Engineer: The target is a phage integrase central domain-containing protein from Orbaceae, possibly just one domain of it. Its site is a mostly helical surface where aromatic side chains lie among charged ones, many of them lysines. The binder is an antibody Fv, numbered sequentially along each chain.

Target: MSTFKKVATDWFKVKSSKGLIEITLKGIWNSLELHIFPYIGNSSIFKIKAKDFTKVMEPLRANGKLETIKRLCQRINEIMFML

Starting binder: VH: QVQLQQSDAELVKPGASVKISCKASGYPIQYYEMHWAKQKPEQGLEWIGYIFLGKGDIKYNEKFKGKATLTADKSSSTAYMQLNSLTSEDSAVYFCKRSPYGHWGQGTTLTVSS VL: DIQMTQSPASLSVSVGETVTITCRASENIDIFLAWYQQKQGKSPQLLVYAASLLEDGVPSRFSGSGSGTQYSLKINSLQSEDFGSYYCQHSENYPYTFGGGTRLEIK

Predicted complex (target, then binder):
């Protein structure tokens, strides 16, 4: 079973092996653990839909963090395209 | 700054119940999982479960089902763990922790003594 | 349930030595492994998460490694403030079990 959390981990390992700057890599992983995994981490990646991200982004919308939402959406798209 | 403040130590008799509180400050509790752990000197740390108000989700370690009940109150920013039917095996230090970054409360010592 | 077997249970060493503590998982936990330090009378403090990522503010003499079922925490050039207990914990699937702990004592 391919959960979002498992695919995100594979994506993270690929990014780590390509020599990305450690601070950037930690920042990406921290964002996934803090904002994404609590809501969809254990969900089947084949069942995740756009509406599932409404709850994920709520804390960020409440604080006006539009750029952070944009970057997280980019990372989620990269992870979803790994399959 | 994230801070978790737990209720004071408890001394109780066997068969009683106790409710340990964990007051969160520096973040809104409805958006993050709150985990609980038990620590006995001889057995180390045990994961009890978590409560996540934002998803309406509560999960227990099977070992603690029926023993522990997790609740939380968004308006007071406080998570609670009730322990029922206490025995000497429940004597331990209990911690709350916000996932994922390991912000821990200071611990609450429970002593169950006849 | 995934069981975490931590070794050694205790270790007596001198300041300046290098120490390795291990955790073995009964099942694949990928990178979902954290290491905590706990000083006597205090709550645990995060050292390492995702098997190898160092928490901000943790000295670089600490490092984590491993994947699959075998994980290690290494402490180079021990300092006096490093003595205490160490625990691993996995977060692959519920329950999120801890290793049995390692007591690190001054020789």

Analyst: Every structure and outcome here is a computed prediction, untested by experiment. At the start, the light chain gathers around target Trp29 and nearby lysines, while the heavy chain covers target Leu34, Pro38 and Tyr39.

Engineer: Does the variant with isoleucine in place of light-chain Phe32 lose affinity for the target?

Analyst: Yes, a great deal of predicted affinity is lost. This CDR-L1 phenylalanine lies against target Lys5, Thr9, Trp29 and Phe37. The smaller isoleucine may leave that patch poorly covered in this design, but the variant has no reliable pose to confirm it. The starting design remains the baseline.

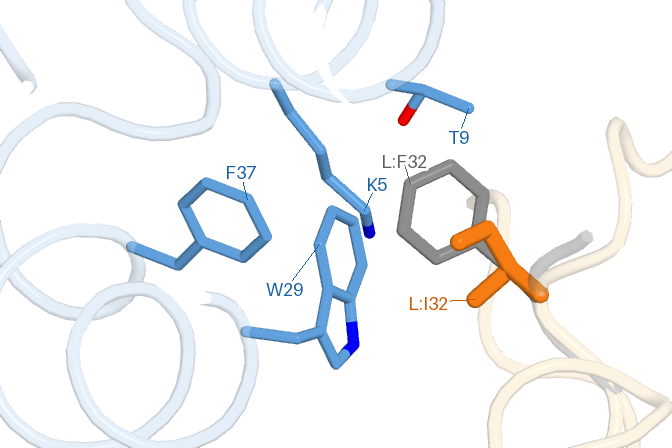
Isoleucine in place of light-chain Phe32, overlaid on the earlier pose, with the old side chain gray, the new one orange, and target Lys5, Thr9, Trp29 and Phe37 blue. These views use one predicted model apiece and draw its polar contacts as dashes; only those that persist from model to model count as bonds in the text.

Engineer: What's the verdict on leucine in place of heavy-chain Pro100?

Analyst: Unfavourable, with weaker predicted binding. The proline, in CDR-H3, rests on target Glu33 and Leu34, whereas the leucine cannot be placed with confidence. Proline is compact and restricts the backbone, so it may hold the loop in a shape that suits this helix. It stays.

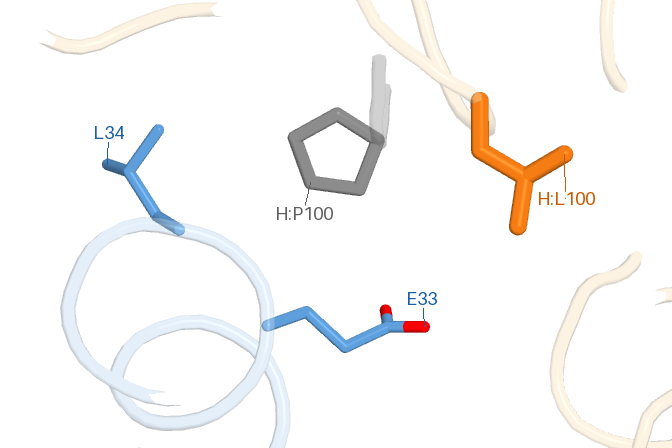
Leucine in place of heavy-chain Pro100, overlaid on the earlier pose beside target Glu33 and Leu34.

Engineer: Would a variant with glutamine in place of heavy-chain Glu33 and phenylalanine in place of light-chain Tyr49 bind less well than the baseline?

Analyst: No, it is predicted to bind better. In CDR-H1, the glutamate only grazes target Pro38, while the neutral glutamine settles against it. In the light-chain framework, removing the tyrosine's hydroxyl costs a hydrogen bond to target Asn30, but the ring still meets target Trp29 and Asn30 and now reaches Lys26. Light-chain Leu54 also gains a backbone hydrogen bond to target Glu22. This comparison cannot divide the credit, and both mutations enter the baseline.

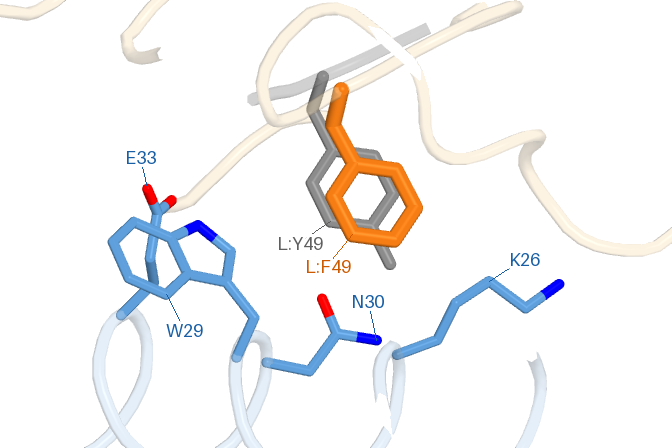
Phenylalanine in place of light-chain Tyr49, with target Lys26, Trp29, Asn30 and Glu33.

Engineer: Is this binder improved by glutamate in place of heavy-chain Gln33?

Analyst: It appears not; predicted binding worsens sharply. The glutamine's contact with target Pro38 gives way to an uncertain pose. This reversal isolates the position, showing that glutamine matters, at least alongside light-chain Phe49. A plausible reason is that a charged carboxylate is costlier than an amide to shield from water against a proline ring. Glutamine is kept.

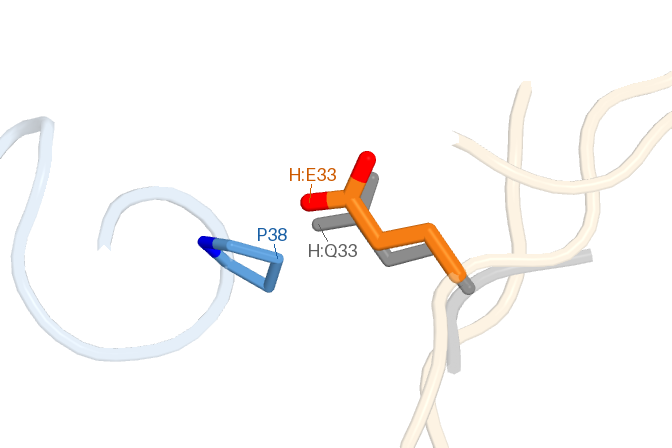
Glutamate in place of heavy-chain Gln33, beside target Pro38.

Engineer: Relative to the baseline, is a variant with valine in place of light-chain Phe49 and aspartate in place of light-chain Leu53 a tighter or a looser binder?

Analyst: Far looser, by prediction. The phenylalanine spans target Lys26, Trp29 and Asn30, and the CDR-L2 leucine also leans on that lysine. No dependable arrangement emerges for the variant. Valine has less reach and aspartate replaces hydrocarbon with charge, so either could spoil the packing. Neither is retained.

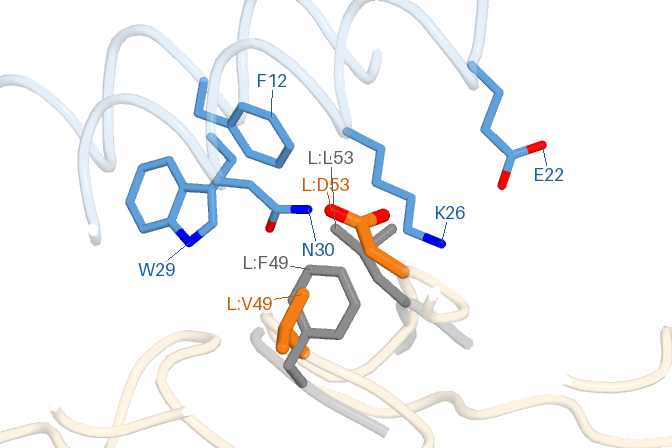
Valine in place of light-chain Phe49 and aspartate in place of light-chain Leu53, with target Phe12, Glu22, Lys26, Trp29 and Asn30.

Engineer: Does the variant with alanine in place of heavy-chain Gly54 lose affinity?

Analyst: No, it gains predicted affinity. This CDR-H2 glycine just brushes target Tyr39, and alanine makes only glancing contact with target Tyr39 and Lys55, which hardly explains the gain. Alanine allows fewer backbone shapes and might steady the loop. It joins the baseline.

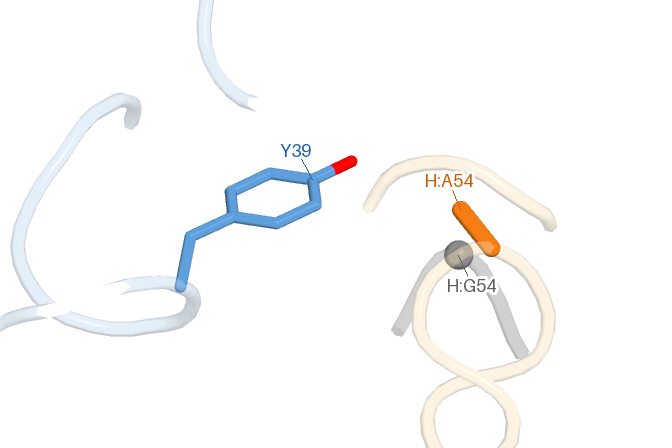
Alanine in place of heavy-chain Gly54, near target Tyr39.

Engineer: What's the verdict on leucine in place of heavy-chain Met34?

Analyst: Neutral. Predicted binding is about the same. Neither residue at this CDR-H1 position keeps in contact with the target, so exchanging one hydrophobic side chain for another probably leaves the interface undisturbed. The baseline keeps methionine.

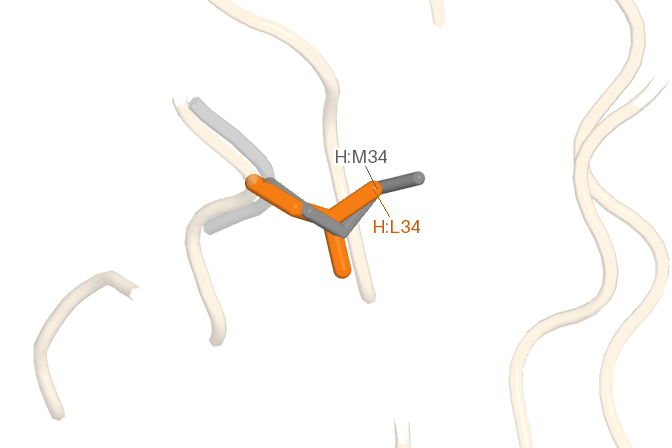
Leucine in place of heavy-chain Met34, with no target residue near enough to draw.

Engineer: Would a variant with isoleucine in place of light-chain Phe32 bind less well than the present baseline?

Analyst: No, here it is expected to bind better. Isoleucine keeps the contacts with target Lys5 and Trp29 and gives up Phe37. Around it, heavy-chain Tyr101 gains a hydrogen bond to target Trp29, light-chain Asp30 comes against target Thr9, and light-chain Ile31 trades target Trp29 for Lys13.

The same mutation is very damaging in the starting design, so its effect depends on the mutations adopted since. Perhaps they seat the binder a little differently, letting a smaller side chain bring its neighbours closer. Isoleucine is carried forward.

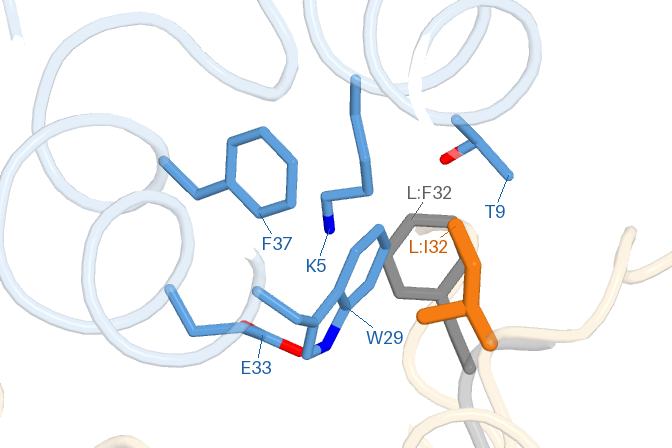
Isoleucine in place of light-chain Phe32, among target Lys5, Thr9, Trp29, Glu33 and Phe37.

Engineer: Is the binder improved by histidine in place of light-chain Ile32?

Analyst: It appears not; modelled binding hardly changes. Histidine still sits against target Lys5 and Trp29, adding packing and a hydrogen bond with Thr9, and light-chain Leu53 reaches target Trp29. However, light-chain Asp30 loses its packing against target Thr9, as does light-chain Tyr94 against target Asn42. The gains and losses may cancel, and isoleucine stays.

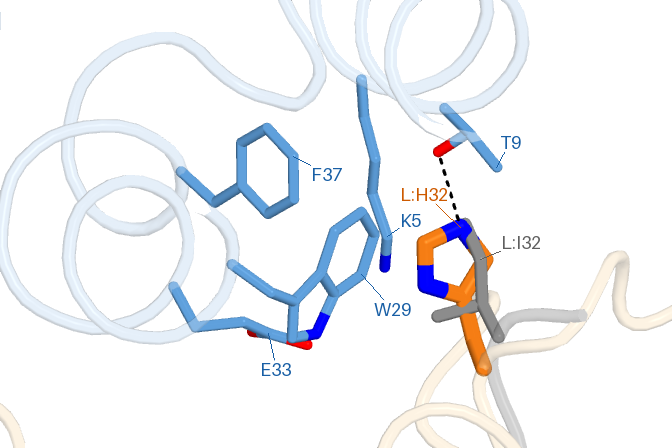
Histidine in place of light-chain Ile32, among target Lys5, Thr9, Trp29, Glu33 and Phe37.

Engineer: With tryptophan in place of heavy-chain Phe52 and arginine in place of light-chain Tyr94, is binding tighter or looser than the baseline's?

Analyst: Much looser, as computed. The CDR-H2 phenylalanine covers target Pro38 and Tyr39, and the CDR-L3 tyrosine both touches and hydrogen-bonds to target Asn42. Where their replacements sit is uncertain. Tryptophan may be too bulky, or the flexible, charged arginine may be a poor substitute for a ring. Both are dropped.

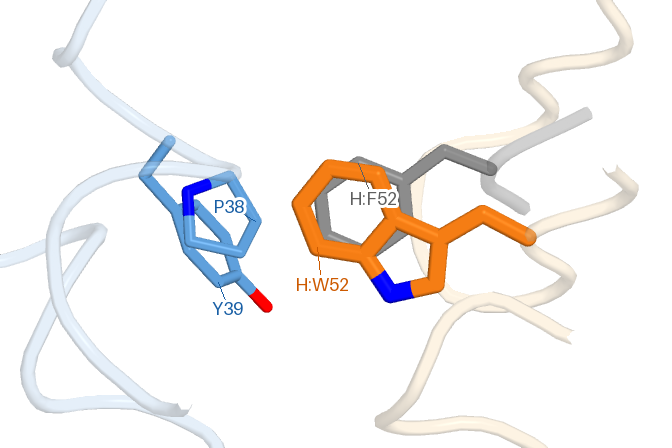
Tryptophan in place of heavy-chain Phe52, beside target Pro38 and Tyr39.

Engineer: Does a variant with aspartate in place of light-chain Leu53 and phenylalanine in place of light-chain Tyr94 lose affinity?

Analyst: Yes, the predicted loss is large. The leucine now lies along target Glu22, Leu25 and Lys26, where aspartate would offer less nonpolar surface and could repel the glutamate. Phenylalanine lacks the hydroxyl that tyrosine can offer target Asn42. No trustworthy pose is available to test either idea. Both variants containing this aspartate fare badly, but neither isolates it. The baseline stands.

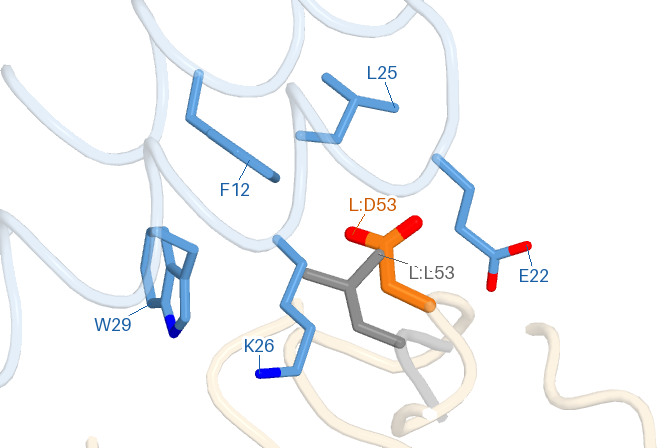
Aspartate in place of light-chain Leu53, with target Phe12, Glu22, Leu25, Lys26 and Trp29.

Engineer: What's the verdict on methionine in place of light-chain Phe49 with glutamine in place of light-chain Leu53?

Analyst: Unfavourable, with weaker binding expected. Methionine meets the same target residues as the ring. Glutamine keeps target Leu25 and Lys26, exchanges Glu22 for Phe12, and hydrogen-bonds to the backbone of Lys26, while light-chain Glu55 gains a salt bridge to that lysine. Yet light-chain Leu54 loses its backbone hydrogen bonds to target Glu22 and Lys26, and light-chain Tyr94 no longer packs against target Asn42. The new polar contacts apparently fail to repay those losses, and neither mutation is kept.

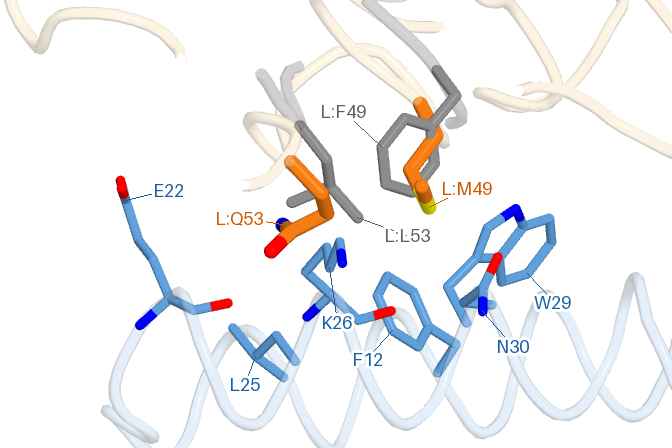
Methionine in place of light-chain Phe49 and glutamine in place of light-chain Leu53, with target Phe12, Glu22, Leu25, Lys26, Trp29 and Asn30.

Engineer: Would a variant with histidine in place of heavy-chain Tyr101 and glutamate in place of light-chain Ile32 bind less well than the baseline?

Analyst: Yes, far less well in the prediction. The CDR-H3 tyrosine hydrogen-bonds to target Trp29 and rests on target Glu33, whereas histidine only hydrogen-bonds to the latter. The new glutamate still touches target Lys5 and Trp29 but brings its negative charge close to target Glu33. Packing is also lost between light-chain Ile31 and target Lys13, and between light-chain Tyr94 and target Asn42. Repulsion and the missing tyrosine could both contribute. The baseline is unchanged.

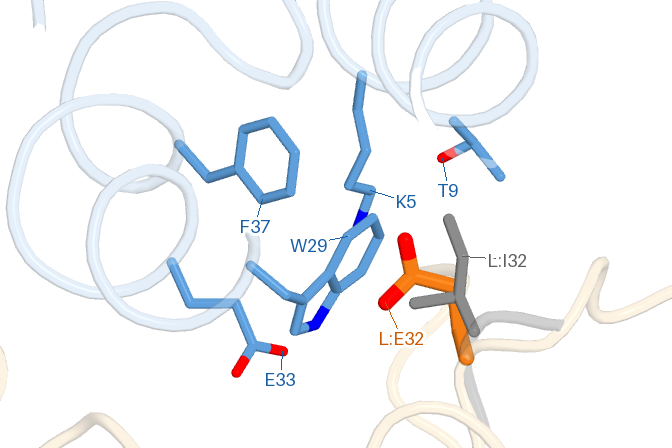
Glutamate in place of light-chain Ile32, among target Lys5, Thr9, Trp29, Glu33 and Phe37.

Engineer: Is the binder improved by methionine in place of heavy-chain Tyr31 and glutamine in place of light-chain Tyr96?

Analyst: It appears not; computed binding worsens. In CDR-H1, methionine keeps the tyrosine's contact with target Pro59 and extends to Leu60 and Asn63. In CDR-L3, glutamine loses the tyrosine's faint contact with target Lys5 and Asn42. Heavy-chain Tyr32 picks up target His35, but heavy-chain Pro100 stops packing against target Leu34, and light-chain Tyr94 against target Asn42. Either replaced tyrosine may help position its neighbours, and both are retained.

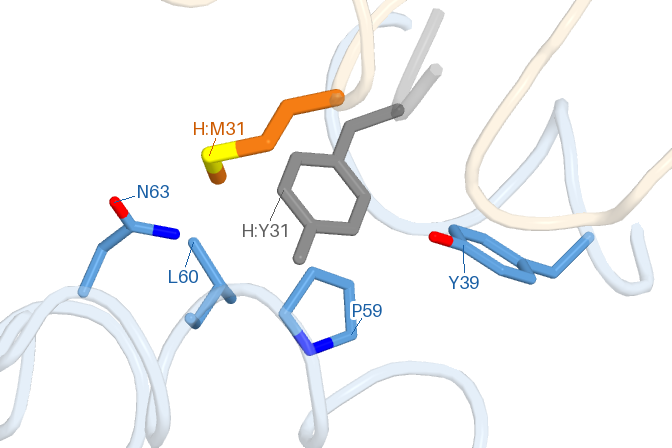
Methionine in place of heavy-chain Tyr31, with target Tyr39, Pro59, Leu60 and Asn63.

Engineer: Relative to the baseline, is a variant with arginine in place of heavy-chain Phe52 and glutamate in place of light-chain Tyr96 tighter or looser?

Analyst: Predicted binding is far looser. Charged side chains replace the ring over target Pro38 and Tyr39 and the ring skimming target Lys5 and Asn42, and no convincing pose results. Lost aromatic packing is a reasonable guess, though the blame cannot be assigned to either mutation. Neither is adopted.

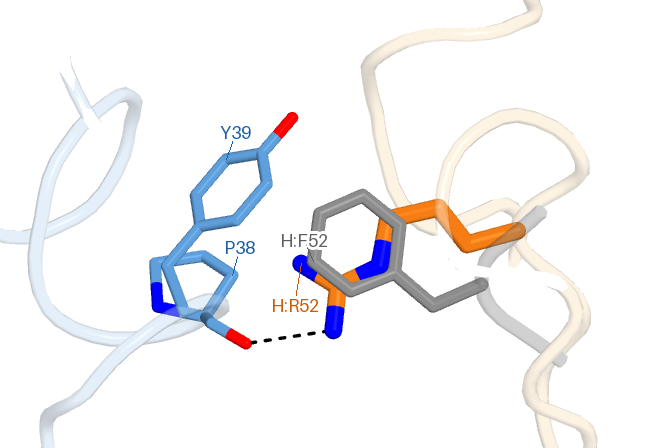
Arginine in place of heavy-chain Phe52, beside target Pro38 and Tyr39.

Engineer: Which design is best overall?

Analyst: The one with heavy-chain Gln33 and Ala54 and light-chain Ile32 and Phe49. It is predicted to bind far better than the start, with moderate confidence in its interface.

Final binder: VH: QVQLQQSDAELVKPGASVKISCKASGYPIQYYQMHWAKQKPEQGLEWIGYIFLAKGDIKYNEKFKGKATLTADKSSSTAYMQLNSLTSEDSAVYFCKRSPYGHWGQGTTLTVSS VL: DIQMTQSPASLSVSVGETVTITCRASENIDIILAWYQQKQGKSPQLLVFAASLLEDGVPSRFSGSGSGTQYSLKINSLQSEDFGSYYCQHSENYPYTFGGGTRLEIK

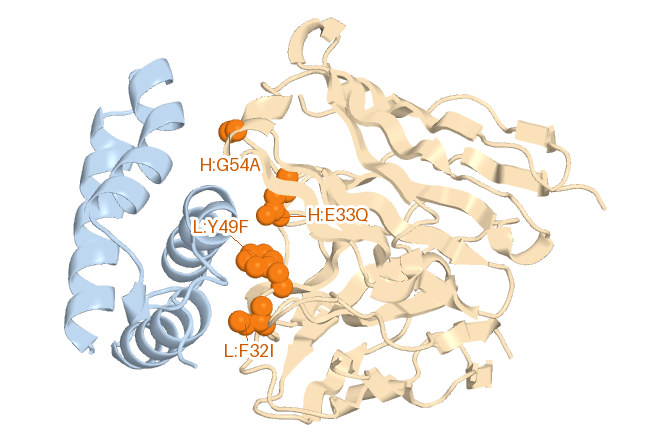
The whole final complex, with the target pale blue, the binder pale orange and the side chains that differ from the start as orange spheres.

Engineer: What does this target want from a binder?

Analyst: Around target Lys26 and Trp29, the predictions favour uncharged packing from light-chain Phe49, Leu53 and position 32. At that last position, isoleucine or histidine serves once the other adopted mutations are present, though the starting design prefers phenylalanine to isoleucine. Polar contacts border this patch: heavy-chain Tyr101 hydrogen-bonds to target Trp29, the light-chain Leu54 backbone to target Glu22 and Lys26, and light-chain Asp30, Asp56 and Glu92 pair with target Lys13, Lys26 and Lys6 respectively.

Around target Leu34, Pro38 and Tyr39, they favour a heavy chain with proline at 100, neutral glutamine at 33, alanine at 54 and probably phenylalanine at 52, with light-chain Tyr94 meeting target Asn42.

They argue against glutamate at heavy-chain 33 and leucine at heavy-chain 100. Less certainly, since the evidence comes from paired mutations, they discourage acids at light-chain 32 and 53 and replacing the interface's other aromatic rings. Added hydrogen bonds bring no predicted gain in the variants that also lose the packing against target Asn42, so a new contact is best judged by what the whole interface keeps.